# Fitting an antibody to a YbjN domain surface

How can a binder cover exposed hydrophobic side chains while also satisfying the acidic and polar groups around them? That is the problem posed by this site on a YbjN domain-containing protein from Robiginitomaculum sp. The binder is an antibody Fv, with each chain numbered sequentially. Every structure and outcome here is computed, and no binding has been measured.

Target sequence: MTAPRLFFALATNALLCLSAISASAEPGRTSRYTQQLYSSLTMQDAGETLDLLGLPYHAEAVNSGGVVANTRLVVADGLVWFMYGYNCQGRIESCPELQLRAVITPEQTTQEPSWDLDYWNRQNRFVRAYQSGSGKAVILEMDIYLAGGVALTNITDQILLWRQSLREFALYLKIP

Starting heavy and light chains: VH: DVQLQESGPGLVKPSQSLSLTCTVTGYSITSGALWNWIRQFPGNKLEWMGYILVEEMTSYNPSLKSRISITRDTSKNQFFLQLNSVTTEDTATYYCAIQEDTLKYWGQGTLVTVSA VL: DIVLTQSPTIMSVSPGEKVTLTCSASSSVSSGLLYWYQQKPGSSPKVWIYSASKLASGVPARFSGSGSGTSYSLTISSMEAEDAASYFCLQSSSIPETFGGGTKLELK

The predicted pose of the binder on its target:
């Protein structure tokens, strides 16, 4: 169930995204060398991948428990999720690692049905789910590793995979 | 229907703290949205002050960072603004607003005058 | 901070005339993160245009938005009396979010 559904969604989105991104401006090169590879991105450039997908976002420096992190914040469908950069280097702070993270507060009482995050994790690939440190929220995360170089279409396809996984996770938590 | 209502003192003395409450109906404060405070000065200039979101995460306008605090009470579906060490330049109409992509739902605003 | 400049501060327009309001940014703004808000006296602002060119729900089709980079505009194809209001642009491309100073659009 999970694997065939994920493969179908990924393949469909990958074909559409690849065709939109491959244009290059440098004259005299062969077409096989027109696709730029990225081994790291600034958070500004990472946010531009959201622009390519038509996803509105906010460039924010959010404070969580006294820790300030520069993020790109997406608010959609009653959910909020973040794009973080990790191990960012240099004066321009270019990040070889990105993480997508959703923080979800399900409606609950002390007797609410508990979500079984171990079951979710056993049944789903690419993402991981766990309870927040406060115990009041659940976290869904996906990492995007850029080191070694990836095409822009790979990055946008992984964001689309993330969005599908998040939608499925919200349904699993019974979020409307 | 979604409604927001600002409440709090309309007059505050210089050097004191300004405290406002936004009471929200028709929209759960635990939902994935941004819960904003925005003010409008005499002369109509608008300033984004900051927001709170899930897990009490906040983002503040750097011009206010040392003076501003935004908190929430999920059991009352309310969120709060505290602005410390006010001056007459803080006189403005204060709005709370729910932001998805856009600042979609606004309160009616409350005038706060800072005067001796 | 990205400064959004809206000029002139006040514009008077006759009914039926085309109106163009401008918003100029001090540095580049993603068009997906450029918004317009309408405010009438005594009321809070209302979202009018989002993603530079998309109309919010209930906004009449005579409104349109355009632009990219540092230059954005809101156009009314034919001025109506109900369009008299203040219009503000907003950007969320850079921290902090910033509003333009507004243009008050008056019916002549």
């Amino acid at each position: 169930m999970t694997a065939p559904r994920l493969f179908f969604a990924l393949a469909t989105n990958a074909l559409l995204c690849l065709s939109a991104i491959s244009a290059s401006a440098e004259p005299g090169r062969t077409s096989r060398y027109t696709q730029q590879l990225y081994s790291s991105l600034t958070m500004q450039d990472a946010g531009e991948t959201l622009d390519l997908l038509g996803l509105p976002y906010h460039a924010e420096a959010v404070n969580s428990g006294g820790v300030v992190a520069n993020t790109r914040l997406v608010v959609a469908d009653g959910l909020v999720w973040f794009m973080y950069g990790y191990n960012c280097q240099g004066r321009i702070e270019s990040c070889p690692e990105l993480q997508l993270r959703a923080v979800i507060t399900p409606e609950q009482t002390t007797q609410e049905p508990s979500w079984d995050l171990d079951y979710w994790n056993r049944q789903n690939r690419f993402v991981r789910a766990y309870q927040s440190g406060s115990g009041k929220a659940v976290i869904l995360e996906m990492d995007i590793y850029l080191a070694g170089g990836v095409a822009l279409t790979n990055i946008t396809d992984q964001i689309l995979l993330w969005r599908q996984s998040l939608r499925e996770f919200a349904l699993y938590l019974k979020i409307p | 229907d979604v409604q927001l209502q600002e409440s709090g003192p309309g007059l505050v003395k210089p050097s004191q703290s300004l405290s406002l409450t936004c009471t929200v109906t028709g929209y759960s404060i635990t939902s994935g949205a941004l819960w904003n405070w925005i003010r409008q000065f005499p002369g109509n200039k608008l300033e984004w002050m900051g927001y709170i979101l899930v897990e009490e995460m906040t983002s503040y306008n750097p011009s206010l960072k040392s003076r501003i605090s935004i908190t929430r009470d999920t059991s009352k579906n309310q969120f709060f603004l505290q602005l410390n060490s006010v001056t007459t330049e803080d006189t403005a109409t204060y709005y709370c607003a729910i932001q998805e992509d856009t600042l979609k739902y606004w309160g009616q605003g409350t005038l706060v005058t800072v005067s001796a | 901070d990205i400064v959004l400049t809206q000029s002139p501060t006040i514009m008077s327009v006759s009914p039926g005339e085309k109106v163009t309001l401008t918003c100029s940014a001090s540095s580049s703004v993603s068009s997906g993160l450029l918004y317009w808000y309408q405010q009438k006296p005594g009321s809070s602002p209302k979202v009018w245009i989002y993603s530079a060119s998309k109309l919010a729900s209930g906004v009449p089709a005579r409104f349109s938005g355009s632009g990219s980079g540092t230059s954005y505009s809101l156009t009314i194809s034919s001025m109506e009396a109900e369009d008299a209001a203040s219009y503000f642009c907003l950007q969320s491309s850079s921290i902090p979010e910033t509003f333009g100073g507004g243009t008050k659009l008056e019916l002549k």

The starting design is the current lead until a variant outranks it.

## Round 1

Problem: What follows from S to K at position 30 and G to D at position 32, both in the light chain?

Solution: Predicted binding is sharply reduced. Light S30 hydrogen-bonds to target D51, and light G32 grazes target P56. Lysine might seem a natural partner for aspartate, but the variant cannot be placed reliably, leaving the cause open.

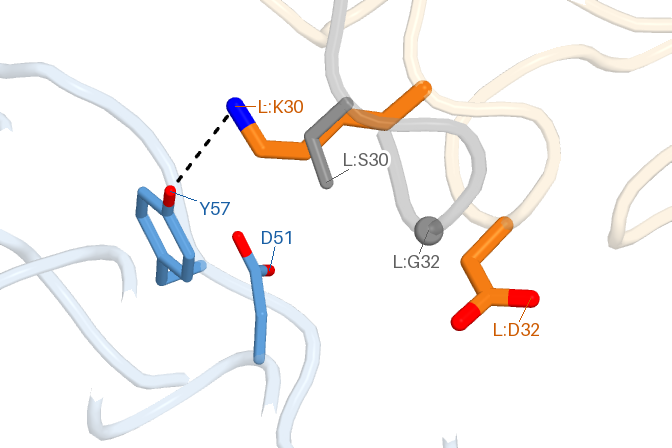
Light S to K at position 30 and G to D at position 32 beside target D51 and Y57, with old side chains gray, new ones orange and target residues blue. Each close-up shows one of several predicted models, with close polar atoms joined by dashes; only those that persist from model to model count as bonds in the text.

## Round 2

Problem: How does the heavy chain take T to Y at position 58 and Q to S at position 99?

Solution: The variant ranks worse. In the current lead, heavy T58 makes a backbone hydrogen bond with target N63, and heavy Q99 brushes target H58 and V75. The new pose is too uncertain to explain the decline.

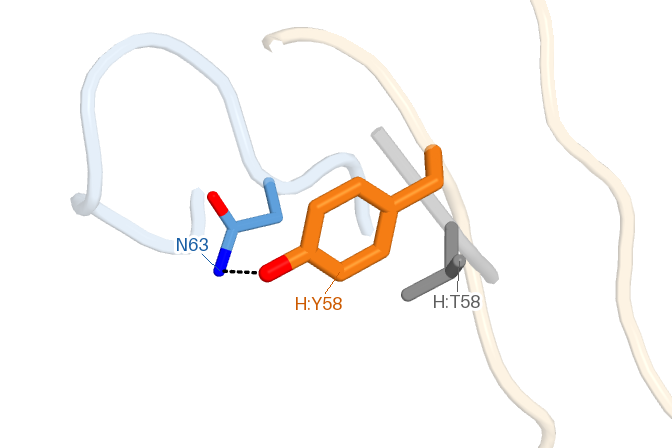
Heavy T to Y at position 58, with target N63.

## Round 3

Problem: What happens with heavy L to W at position 53 and T to S at position 58?

Solution: This is expected to be a much weaker binder, with no dependable pose. Heavy L53 nestles against target L73, V80 and F82, where tryptophan may be too bulky. The substitution at the backbone-bonded heavy T58 could also contribute.

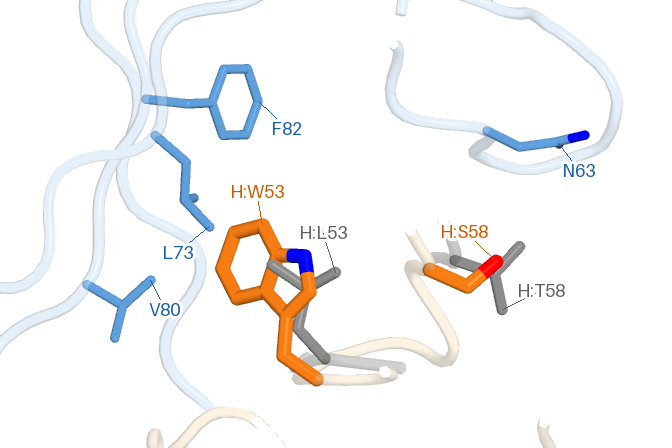
Heavy L to W at position 53 and T to S at position 58, with target N63, L73, V80 and F82.

## Round 4

Problem: What comes of heavy T to P at position 30 with light S to A at position 93?

Solution: The pair ranks far worse, and its placement is unresolved. Heavy T30 rests on target T105, while light S93 only skims target A59. Proline removes a hydroxyl and restricts the backbone, which might disturb CDR-H1.

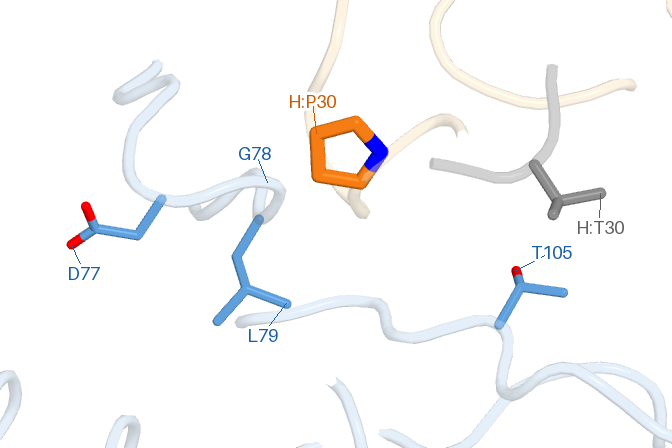
Heavy T to P at position 30, overlaid on the earlier pose, with target D77, G78, L79 and T105.

## Round 5

Problem: What is the effect of heavy E to S at position 55 and light S to V at position 30?

Solution: Predicted binding is greatly reduced, and no trustworthy pose emerges. Heavy E55 contacts target V103 and A137 and hydrogen-bonds to target S134, a reach serine probably lacks. Valine cannot reproduce the side-chain bond from light S30 to target D51.

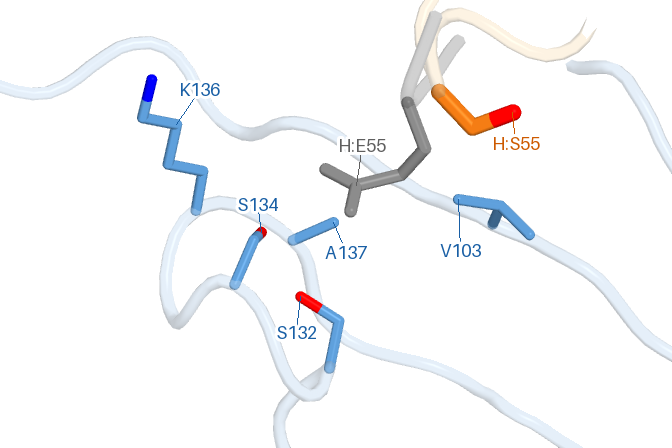
Heavy E to S at position 55, overlaid on the earlier pose, with target V103, S132, S134, K136 and A137.

## Round 6

Problem: How do heavy V to G at position 54, heavy D to S at position 101 and light S to R at position 92 fare?

Solution: Together they rank much worse. Heavy V54 and D101 lie against target V103 and P56, respectively, and light S92 bonds backbone to backbone with target A59. Without a reliable pose, the three effects cannot be separated.

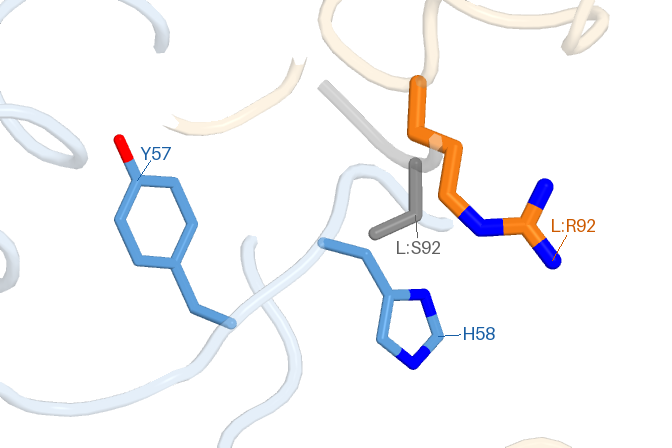
Light S to R at position 92, with target Y57 and H58.

## Round 7

Problem: What follows from heavy E to F at position 55 and light L to I at position 33?

Solution: Predicted binding is improved, and this becomes the current lead. Heavy F55 gives up the bond to target S134 and covers target V103 and T105, where a ring plausibly fits better than a charge. Light I33 keeps target Y57 but loses P56.

Elsewhere, heavy T30 now meets target E107, and framework residue heavy R72 forms a salt bridge with it. Heavy V54, M57 and T58 lose contact with target V103, S64 and N63, respectively. Neither substitution can be credited alone.

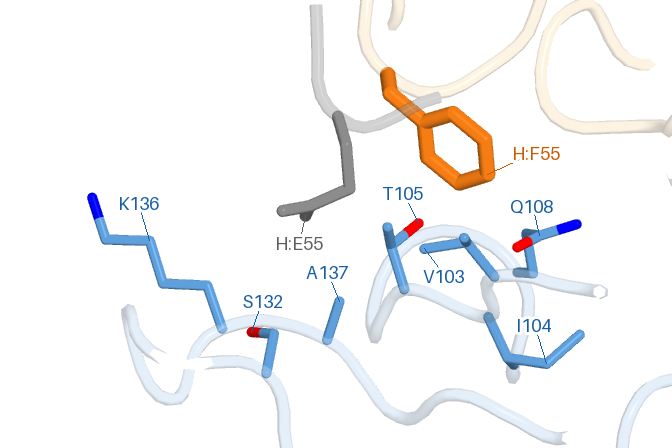
Heavy E to F at position 55, with target V103, I104, T105, Q108, S132, K136 and A137.

## Round 8

Problem: What happens with heavy S to R at position 31 and V to N at position 54?

Solution: The result is expected to be a stronger binder and takes over as the current lead. Heavy V54 merely leans on target Q108, whereas N54 hydrogen-bonds to it, a plausible gain from pairing two amides. Heavy R31, like the serine before it, hardly reaches target G78. Light I33 also picks up target P56.

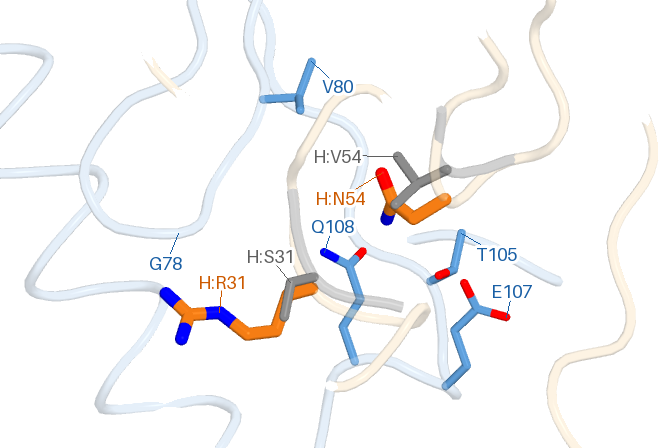
Heavy V to N at position 54 and S to R at position 31, with target G78, V80, T105, E107 and Q108.

## Round 9

Problem: What comes of heavy L to R at position 34 and light S to D at position 30?

Solution: The design ranks worse. Heavy R34 gains a hydrogen bond to target H58 but loses leucine's contact with target V75. Light D30 bonds to target Y57 instead of D51 and sits near the acidic target E48 and D51, suggesting repulsion. Heavy L53 also leaves target V80, which heavy F55 now touches.

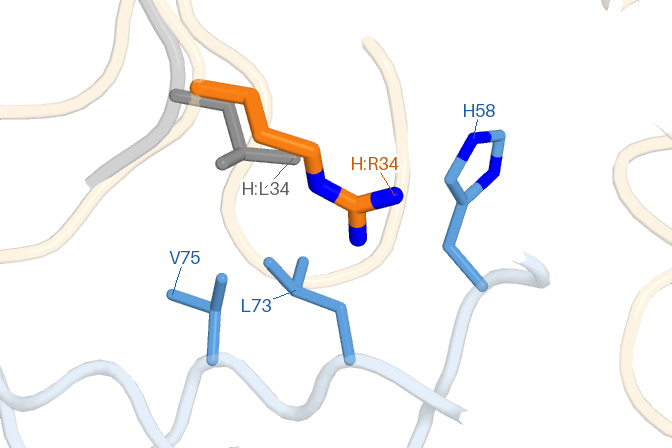
Heavy L to R at position 34, with target H58, L73 and V75.

## Round 10

Problem: How does the heavy chain take G to I at position 32, L to E at position 34 and M to W at position 57?

Solution: Predicted binding is severely reduced, leaving the pose in doubt. Heavy G32 makes a backbone bond with target G78, and heavy M57 lies against target E60 and F82, so added bulk may crowd either spot. Heavy E34 would bring charge to the hydrophobic target L73 and V75.

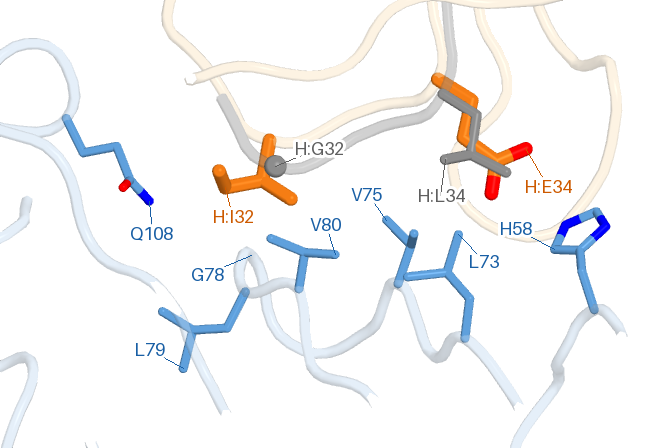
Heavy G to I at position 32 and L to E at position 34, with target H58, L73, V75, G78, L79, V80 and Q108.

## Round 11

Problem: What is the effect of heavy T to Y at position 30 and N to L at position 54?

Solution: A far weaker binder is expected, with no convincing placement. Heavy T30 bonds to the backbone of target E107, and heavy N54 to target Q108. Tyrosine may be too long for the first bond, and leucine's side chain cannot make the second.

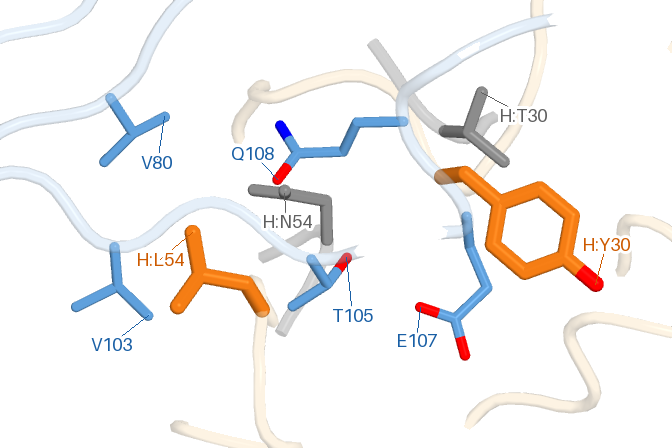
Heavy N to L at position 54 and T to Y at position 30, with target V80, V103, T105, E107 and Q108.

## Round 12

Problem: How do heavy R to K at position 31 and N to D at position 54 fare?

Solution: They rank worse. The contacts do not show why: heavy D54 keeps the bond to target Q108, and heavy K31 touches target G78 more fully. A negative charge near target E107 is one possible cost.

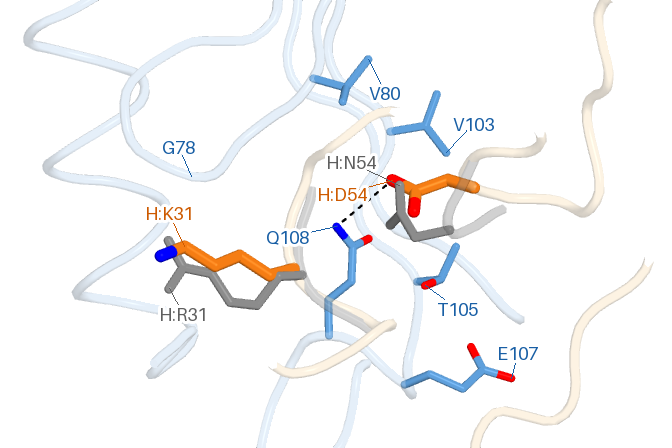
Heavy N to D at position 54 and R to K at position 31, with target G78, V80, V103, T105, E107 and Q108.

## Round 13

Problem: What follows from heavy L to V at position 34 and N to P at position 54?

Solution: Predicted binding is markedly reduced. The shorter heavy V34 scarcely reaches target L73 and V75, and heavy P54 loses the bond to target Q108. The contacts of heavy L53 with target V80 and light S30 with target D51 also vanish, suggesting a wider loosening.

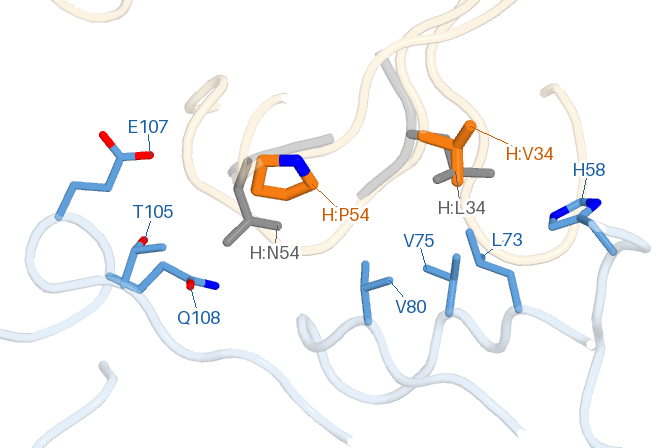
Heavy L to V at position 34 and N to P at position 54, with target H58, L73, V75, V80, T105, E107 and Q108.

## Round 14

Problem: What happens with heavy N to H at position 54, heavy D to S at position 101 and light I to S at position 95?

Solution: The variant ranks better and becomes the current lead. Heavy H54 keeps the bond to target Q108, adds one to the backbone of target V103, and presses against target V80 and Q108. Heavy T30 gains a backbone bond to target Q108. Heavy S101 still touches target P56, and light position 95 stays marginal near target A59. Histidine's polar ring is a plausible contributor, though it is not tested alone.

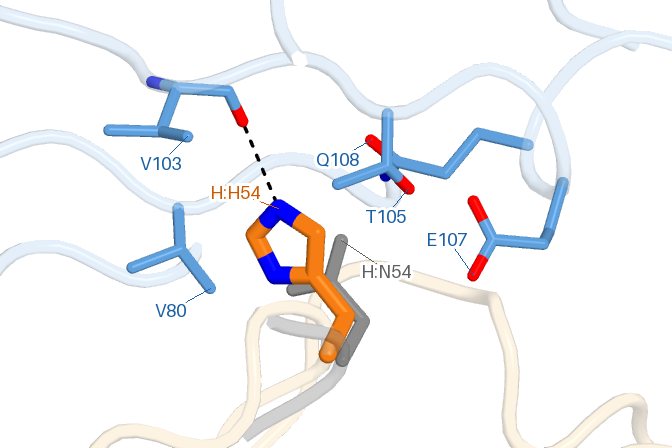
Heavy N to H at position 54, with target V80, V103, T105, E107 and Q108.

## What this target wants

The round 14 design is the best overall and ranks far better than the start, with a confidently modelled interface. It carries forward heavy R31, H54, F55 and S101, and light I33 and S95.

Final heavy and light chains: VH: DVQLQESGPGLVKPSQSLSLTCTVTGYSITRGALWNWIRQFPGNKLEWMGYILHFEMTSYNPSLKSRISITRDTSKNQFFLQLNSVTTEDTATYYCAIQESTLKYWGQGTLVTVSA VL: DIVLTQSPTIMSVSPGEKVTLTCSASSSVSSGILYWYQQKPGSSPKVWIYSASKLASGVPARFSGSGSGTSYSLTISSMEAEDAASYFCLQSSSSPETFGGGTKLELK

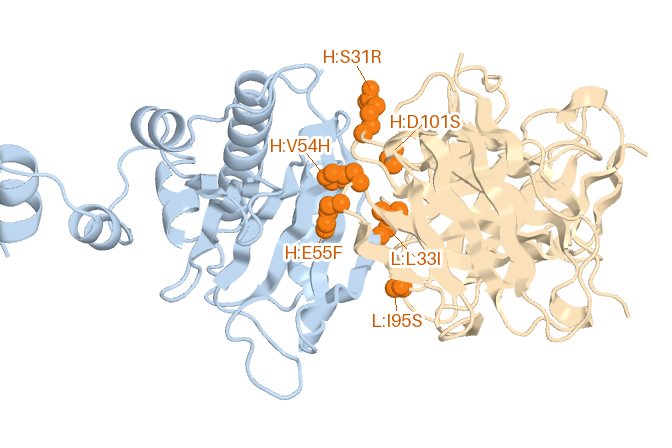
The final complex, with the target pale blue, the binder pale orange and side chains that differ from the start as orange spheres.

Because the substitutions come in groups, preferences at single positions are inferences. The predictions favor hydrophobic cover for target L73, V75, V80, F82 and V103, supplied by leucines at heavy 34 and 53, phenylalanine at heavy 55 and methionine at heavy 57.

Around that core, they favor well-placed polar partners. Histidine or asparagine at heavy 54 suits target Q108, heavy T30 and R72 hold target E107, and heavy Y51 and S59 bond to target E60. Light S30 serves target D51, while heavy G32 and light S92 pair with the target's backbone.

The predictions argue against acidic residues at light 30 or heavy 54, charged or shorter side chains at heavy 34, extra bulk at heavy 32, 53 or 57, and proline at heavy 30 or 54.